Side-chain changes in a nanobody directed at a PadR domain

The nanobody covered a patch of the target where helical surface meets a loop and the edge of a strand, a region that mixes hydrophobic and charged side chains. The target was the N-terminal domain of a PadR transcription regulator from Bacillota. All structures and binding changes described here were computed, and none was measured experimentally.

Target sequence: MPREQFQNLTEPMYYILISLIEERCGVDIMASVEEISKGRVKVGPGTLYALLGRFEKEGIIRETEVVGRKRSYIITNKGLEILKDEYNRLILLVEDGKSFLGGYNNGIGK

Starting nanobody: QVQLVESGGGLVQPGRSLRLSCAASGYGAIFNSAAWYRQAPGKQRELVASIIIDSFINYADSVKGRFTISRDNGKNTVYLQMNSLKPEDTAVYYCNVGLGKYWGQGTQVTVSS

Predicted complex (target, then binder):
């Protein structure tokens, strides 16, 4: 059986899941990703719907109410755990790098 | 349209407790995310506590062990139980739902003898 495939999130995956902490449809997801990332990350429709399909298949998100042709999604508890684990991983990466890249200030307390 | 009604603020002595409530009403007034922020005069607004669904809860270090965020089963009311209050907890407390989409008007909490 395939193992769980979201050990690490790509940057678009990360922002898509953050945007889905609340229920959103696809157009709103793309807008939210761009807004949250301050324009650094933009996700096109093709990439978005491919990722939404994978997330739904893995139980990371679920489809909510469908009104007409407008499909909406929300993150699941499994997805929230994956998102929190990735957030913590990124914190560790930043902290590890701080000694080398963070300004060399040994003078204040060391 | 969603409307937030905050209540439970007031003047209390140090060491006492208050319970803040934030009730969301209107169409679509059920949200997965809720948070309490506070702002003391001359300071920036700071996160106090947050909850996602019923299980992902975070607290500011300054309130851990003393404050508890919770919500009702209908997910339209969020609470902040504030125990062992200190003068430094004095601030206007704001509730927020929908990841910043809706904010309450704030309720004053003053901890003084």
């Amino acid at each position: 059986m395939p193992r769980e495939q979201f050990q690490n999130l790509t940057e678009p995956m990360y922002y898509i899941l953050i945007s889905l902490i609340e229920e959103r449809c696809g157009v709103d997801i793309m807008a939210s990703v761009e807004e949250i990332s301050k324009g650094r990350v933009k996700v096109g429709p093709g990439t978005l719907y491919a990722l939404l399909g994978r997330f739904e298949k893995e139980g990371i998100i679920r489809e909510t109410e469908v009104v007409g042709r407008k499909r909406s999604y929300i993150i699941t508890n499994k997805g929230l755990e994956i998102l929190k684990d990735e957030y913590n991983r990124l914190i560790l990466l930043v902290e590890d790098g701080k000694s080398f890249l963070g300004g060399y200030n040994n003078g204040i307390g060391k | 349209q969603v409307q937030l009604v905050e209540s439970g603020g007031g003047l209390v002595q140090p060491g006492r407790s208050l319970r803040l409530s934030c009730a969301a009403s209107g169409y679509g007034a059920i949200f997965n995310s809720a948070a309490w922020y506070r702002q003391a005069p001359g300071k920036q607004r700071e996160l106090v506590a947050s909850i996602i669904i019923d299980s992902f809860i975070n607290y500011a270090d300054s309130v851990k062990g003393r404050f508890t965020i919770s919500r009702d089963n209908g997910k339209n009311t969020v609470y902040l139980q504030m125990n062992s209050l200190k003068p430094e907890d004095t601030a206007v407390y704001y509730c927020n739902v929908g990841l910043g989409k809706y904010w309450g008007q704030g309720t004053q909490v003053t901890v003084s003898s």

Residues are numbered sequentially along each chain, without an antibody numbering scheme. In the starting model, the binder's CDR1 residues F31, N32 and S33 gathered around the target's loop residue E22. In CDR2, I52, I53 and F56 lay against the target helix bearing L80, while L99 of CDR3 met target I21 and E22. Each mutant was made from the current lead and compared with it.

The first mutant, I53->M/N58->I in CDR2, was predicted to boost binding. M53 kept the contact with target L80 and also reached N77, while I58 grazed target Y87, which the asparagine had not steadily touched. Both swaps plausibly extended nonpolar coverage of the helix, though their contributions could not be separated. This mutant became the current lead.

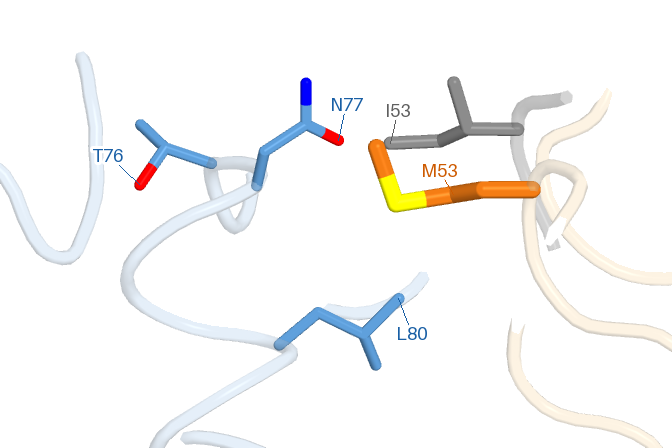
I53->M with target T76, N77 and L80; in all close-ups the old side chain is gray, the new one orange and target residues blue. Dashes in these pictures mark polar contacts in a single prediction; the text follows the consensus of the predictions, so the two can differ.

The CDR2 swap F56->L underperformed in silico and was dropped. Phenylalanine had rested against target K84 and Y87, whereas leucine retained only K84, suggesting that the smaller side chain could not span this stretch of helix.

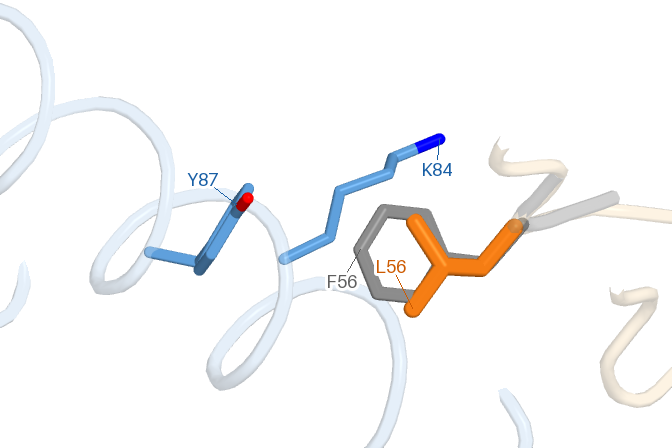
F56->L with target K84 and Y87.

With F56->W, the modelled interaction got stronger. Tryptophan kept target K84 and Y87 and added L80 and L83, although the binder's M53 lost touch with N77. The broad indole ring probably suited a surface built from leucines, a tyrosine and the aliphatic stem of a lysine. W56 was carried forward.

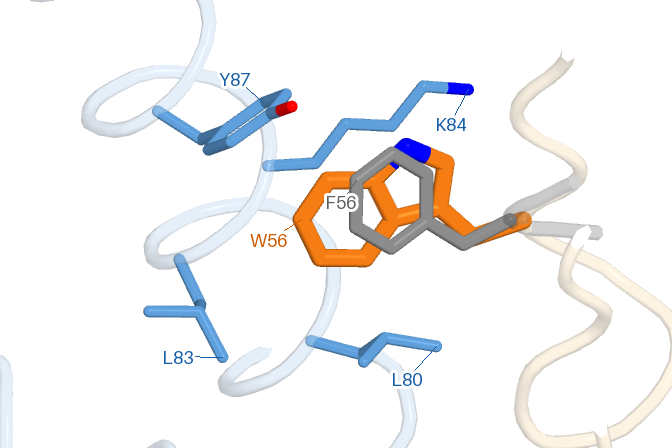
F56->W with target L80, L83, K84 and Y87.

The CDR2 pair W56->V/I58->V ranked far worse. V56 held target L80 and K84 but not L83 or Y87, and V58 lost the light contact with Y87. The binder's N32 also ceased to lie against target I21. Shortening both side chains apparently left part of the helix uncovered, and the lead was unchanged.

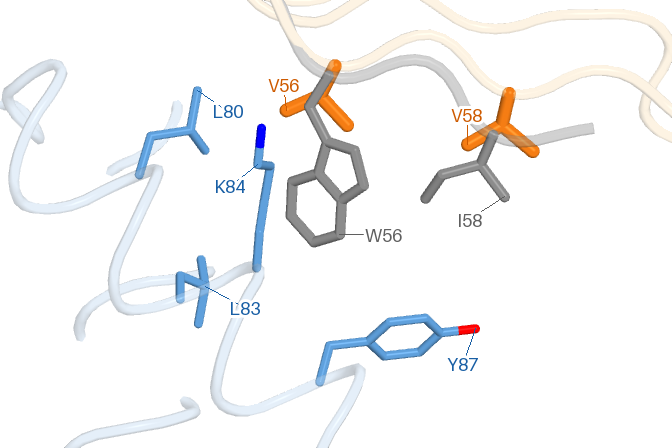
W56->V/I58->V with target L80, L83, K84 and Y87.

Elsewhere in CDR2, I52->W was predicted to diminish binding and was not kept. Isoleucine had bridged target I21 and L80, while tryptophan touched I18 and I21 and gave up L80. New contacts, from binder M53 to target I21 and binder L99 to target S19, did not compensate. The bulky ring may have shifted the fit between the helices.

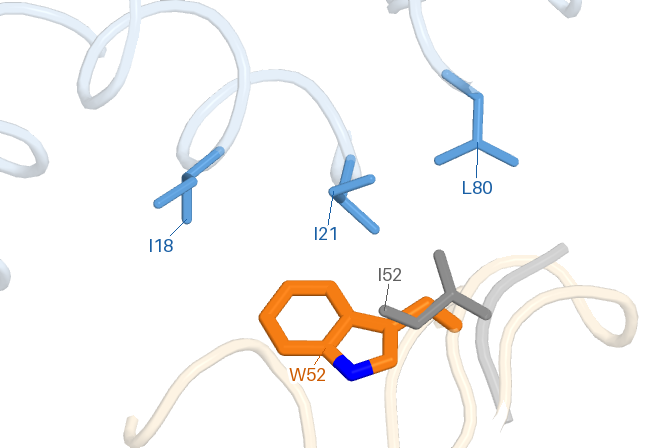
I52->W with target I18, I21 and L80.

The CDR1 mutant N32->Y was expected to be a weaker binder and was set aside. Asparagine had nestled against target I21 and hydrogen-bonded to its backbone. Tyrosine lost both interactions and lay against E22 and I74, though the main-chain hydrogen bond to E22 survived. A short amide seemed better placed to satisfy the target backbone.

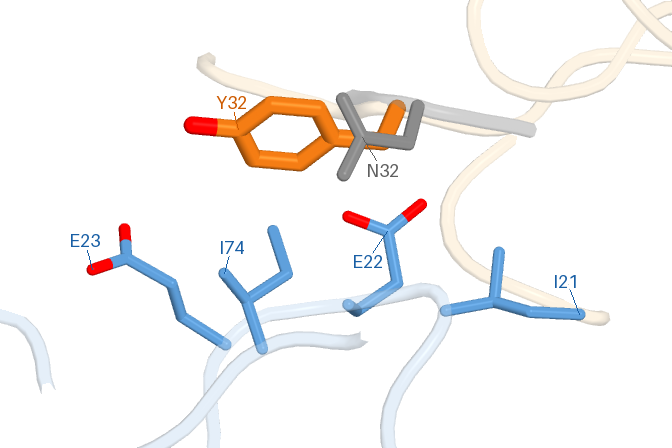
N32->Y with target I21, E22, E23 and I74.

The double swap I52->S/W56->S underperformed by a wide margin and was discarded. The original CDR2 residues had together covered target I21, L80, L83, K84 and Y87. The mutant could not be placed reliably on the target, so its contacts were unknown, but small polar serines would be expected to bury little of this surface.

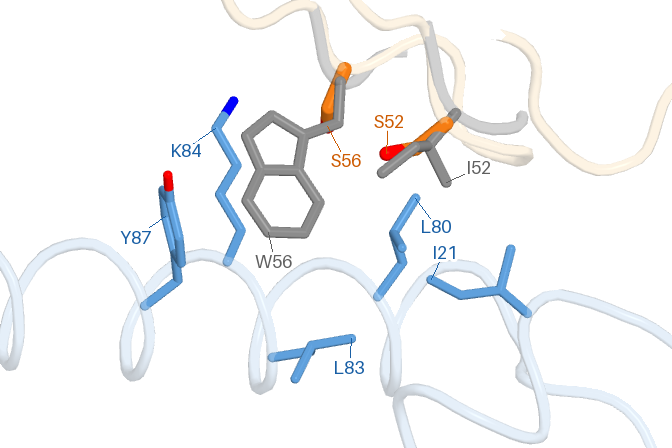
I52->S/W56->S laid onto the earlier design's pose, with target I21, L80, L83, K84 and Y87.

I52->V left predicted binding about the same. Valine touched target I21 and L80 just as isoleucine had, suggesting that either compact, branched side chain fitted here. The lead retained I52.

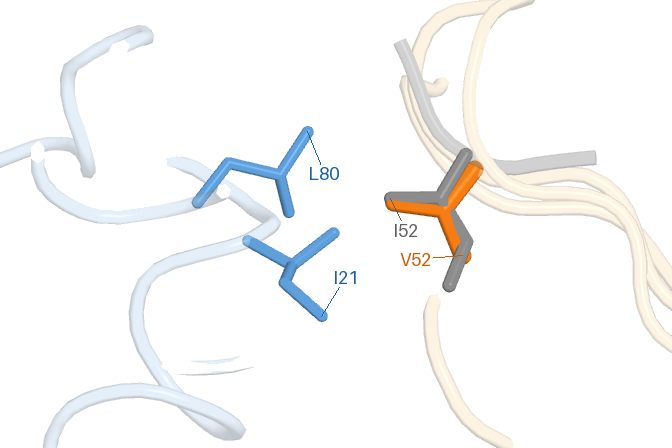
I52->V with target I21 and L80.

Made alone, W56->V ranked far worse and was rejected. Of the target helix residues under the tryptophan, valine reached only L80, and the binder's N32 again lost its close fit against I21. This swap was thus sufficient for a large predicted loss even with I58 in place.

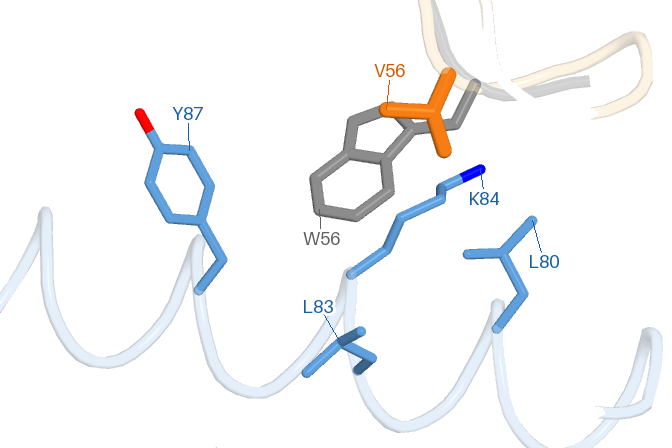
W56->V with target L80, L83, K84 and Y87.

In CDR3, G98->I made no clear difference in silico and was not adopted. Glycine had skimmed target E22 and R24. Isoleucine settled against E22, but the binder's F31 lost its own contact there, so one interaction may simply have replaced another.

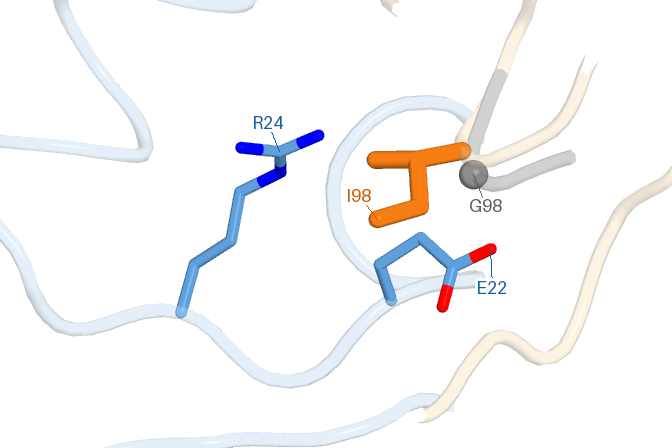
G98->I with target E22 and R24.

The CDR1 mutant S33->L ranked about level with the current lead, which stayed in place. Leucine gave up the serine's side-chain hydrogen bond to target E22, kept the main-chain one and leaned on I21. Meanwhile, the binder's L99 traded target I21 for S19. The serine hydroxyl therefore appeared replaceable.

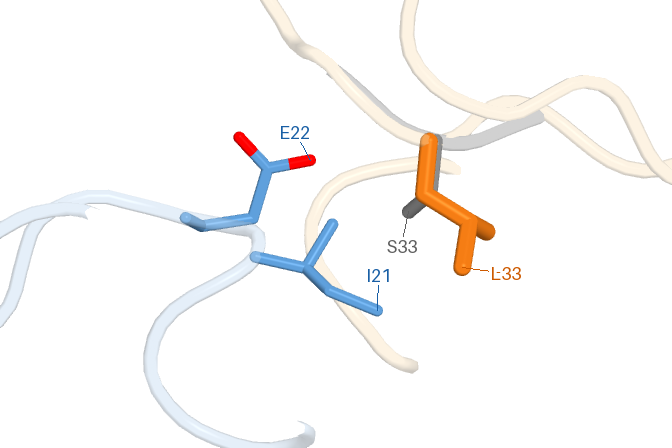
S33->L with target I21 and E22.

Also in CDR1, I30->T/S33->Q outperformed the current lead in silico and replaced it. Position 30 had no steady target contact before or after, and Q33 kept only the main-chain hydrogen bond to target E22. The contacts did not explain the gain, and neither swap could be credited alone.

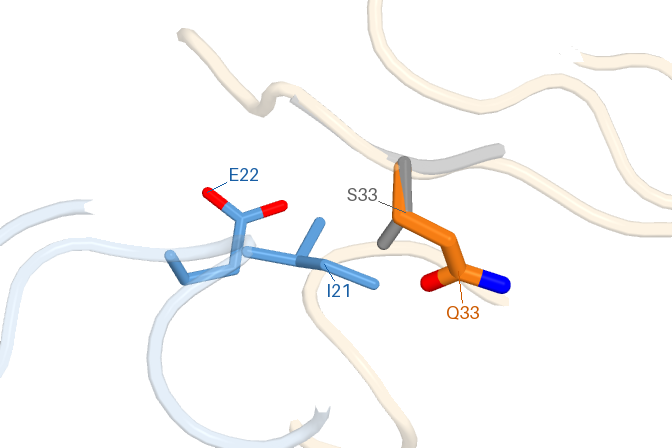
S33->Q with target I21 and E22.

Reverting to the starting residues with Q33->S/W56->F made the modelled interaction much weaker, and the mutant was dropped. S33 regained its side-chain hydrogen bond to target E22, but the binder's F31 lost contact with that residue. F56 covered target L80, K84 and Y87 and missed L83. The result agreed with the earlier advantage of tryptophan over phenylalanine, although position 33 may also have contributed.

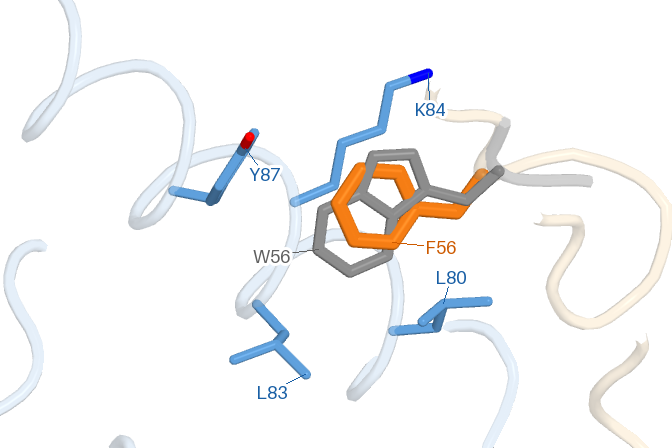
W56->F with target L80, L83, K84 and Y87.

Predicted binding was essentially unchanged by A29->G/F31->Y in CDR1, and neither swap was kept. Position 29 remained without a steady target contact, while Y31 lay against target E22 as phenylalanine had. The added hydroxyl seemed tolerated but found no evident partner.

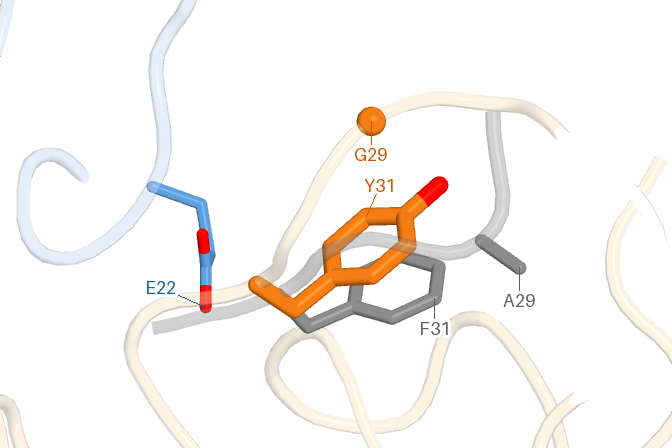
A29->G/F31->Y with target E22.

F31->I/L99->A, spanning CDR1 and CDR3, was expected to be a much weaker binder and was not retained. I31 lost the ring's contact with target E22. L99 had covered target S19, I21 and E22, whereas alanine only brushed E22. The binder's Y27 gained a hydrogen bond to E22, but its I58 parted from target Y87. Reduced burial around the loop was a likely cause, with the share of each swap unresolved.

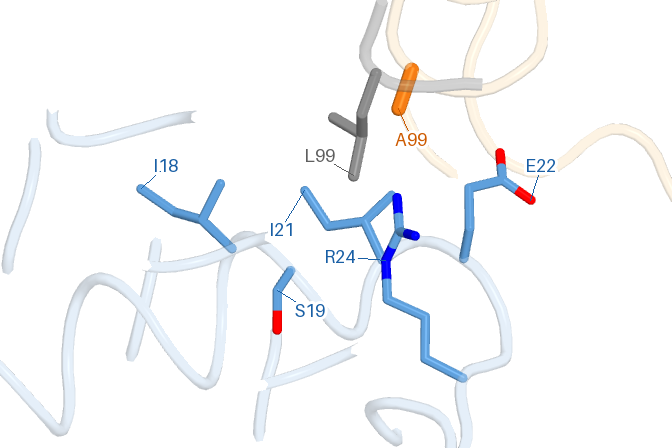
L99->A with target I18, S19, I21, E22 and R24.

W56->Y was predicted to diminish binding sharply and was not carried forward. Tyrosine touched only target K84, losing L80, L83 and Y87, and the binder's I58 also lost Y87. An aromatic ring alone was evidently insufficient; the narrower ring and its polar hydroxyl may have matched this surface poorly.

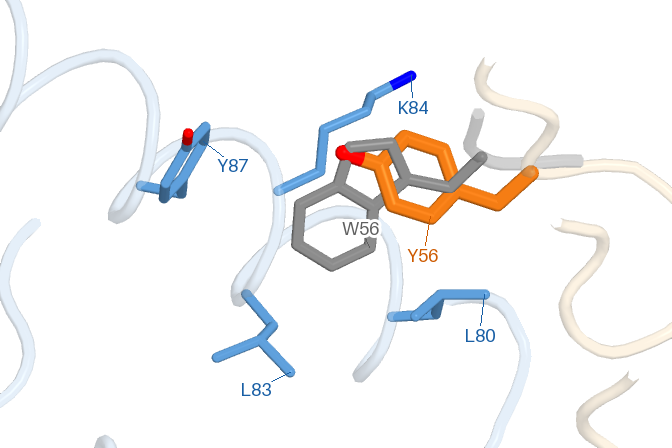
W56->Y with target L80, L83, K84 and Y87.

The best design overall carried I30->T/S33->Q/I53->M/F56->W/N58->I. It ranked far better than the starting nanobody, and its predicted interface was of moderate confidence.

Final nanobody: QVQLVESGGGLVQPGRSLRLSCAASGYGATFNQAAWYRQAPGKQRELVASIIMDSWIIYADSVKGRFTISRDNGKNTVYLQMNSLKPEDTAVYYCNVGLGKYWGQGTQVTVSS

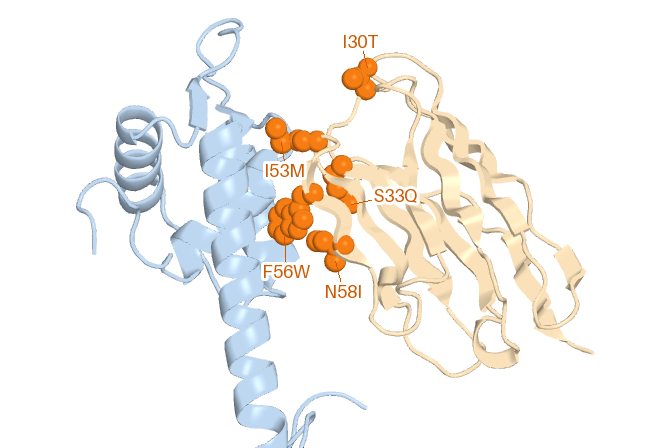
The whole final complex, with the target pale blue, the binder pale orange and side chains that differ from the start as orange spheres.

Taken together, the predictions favored broad nonpolar coverage of the target helix carrying L80, L83, K84 and Y87. Tryptophan at binder position 56 provided this best, flanked by M53 on L80 and I58 on Y87, a pair that had been introduced together. Between target I21 and L80, binder position 52 suited a compact hydrophobic residue, either isoleucine or valine.

Around target I21 and E22, the models favored the backbone-binding amide of binder N32, an aromatic ring at position 31 and leucine at 99, though the last two were reduced only jointly. Position 33 bonded through its main chain and accepted varied side chains, with Q33 alongside T30 ranking best. The changes to avoid, by these predictions, were smaller residues or tyrosine at 56, bulky aromatics at 32 or 52, serines at both 52 and 56, and trimming 31 and 99 together.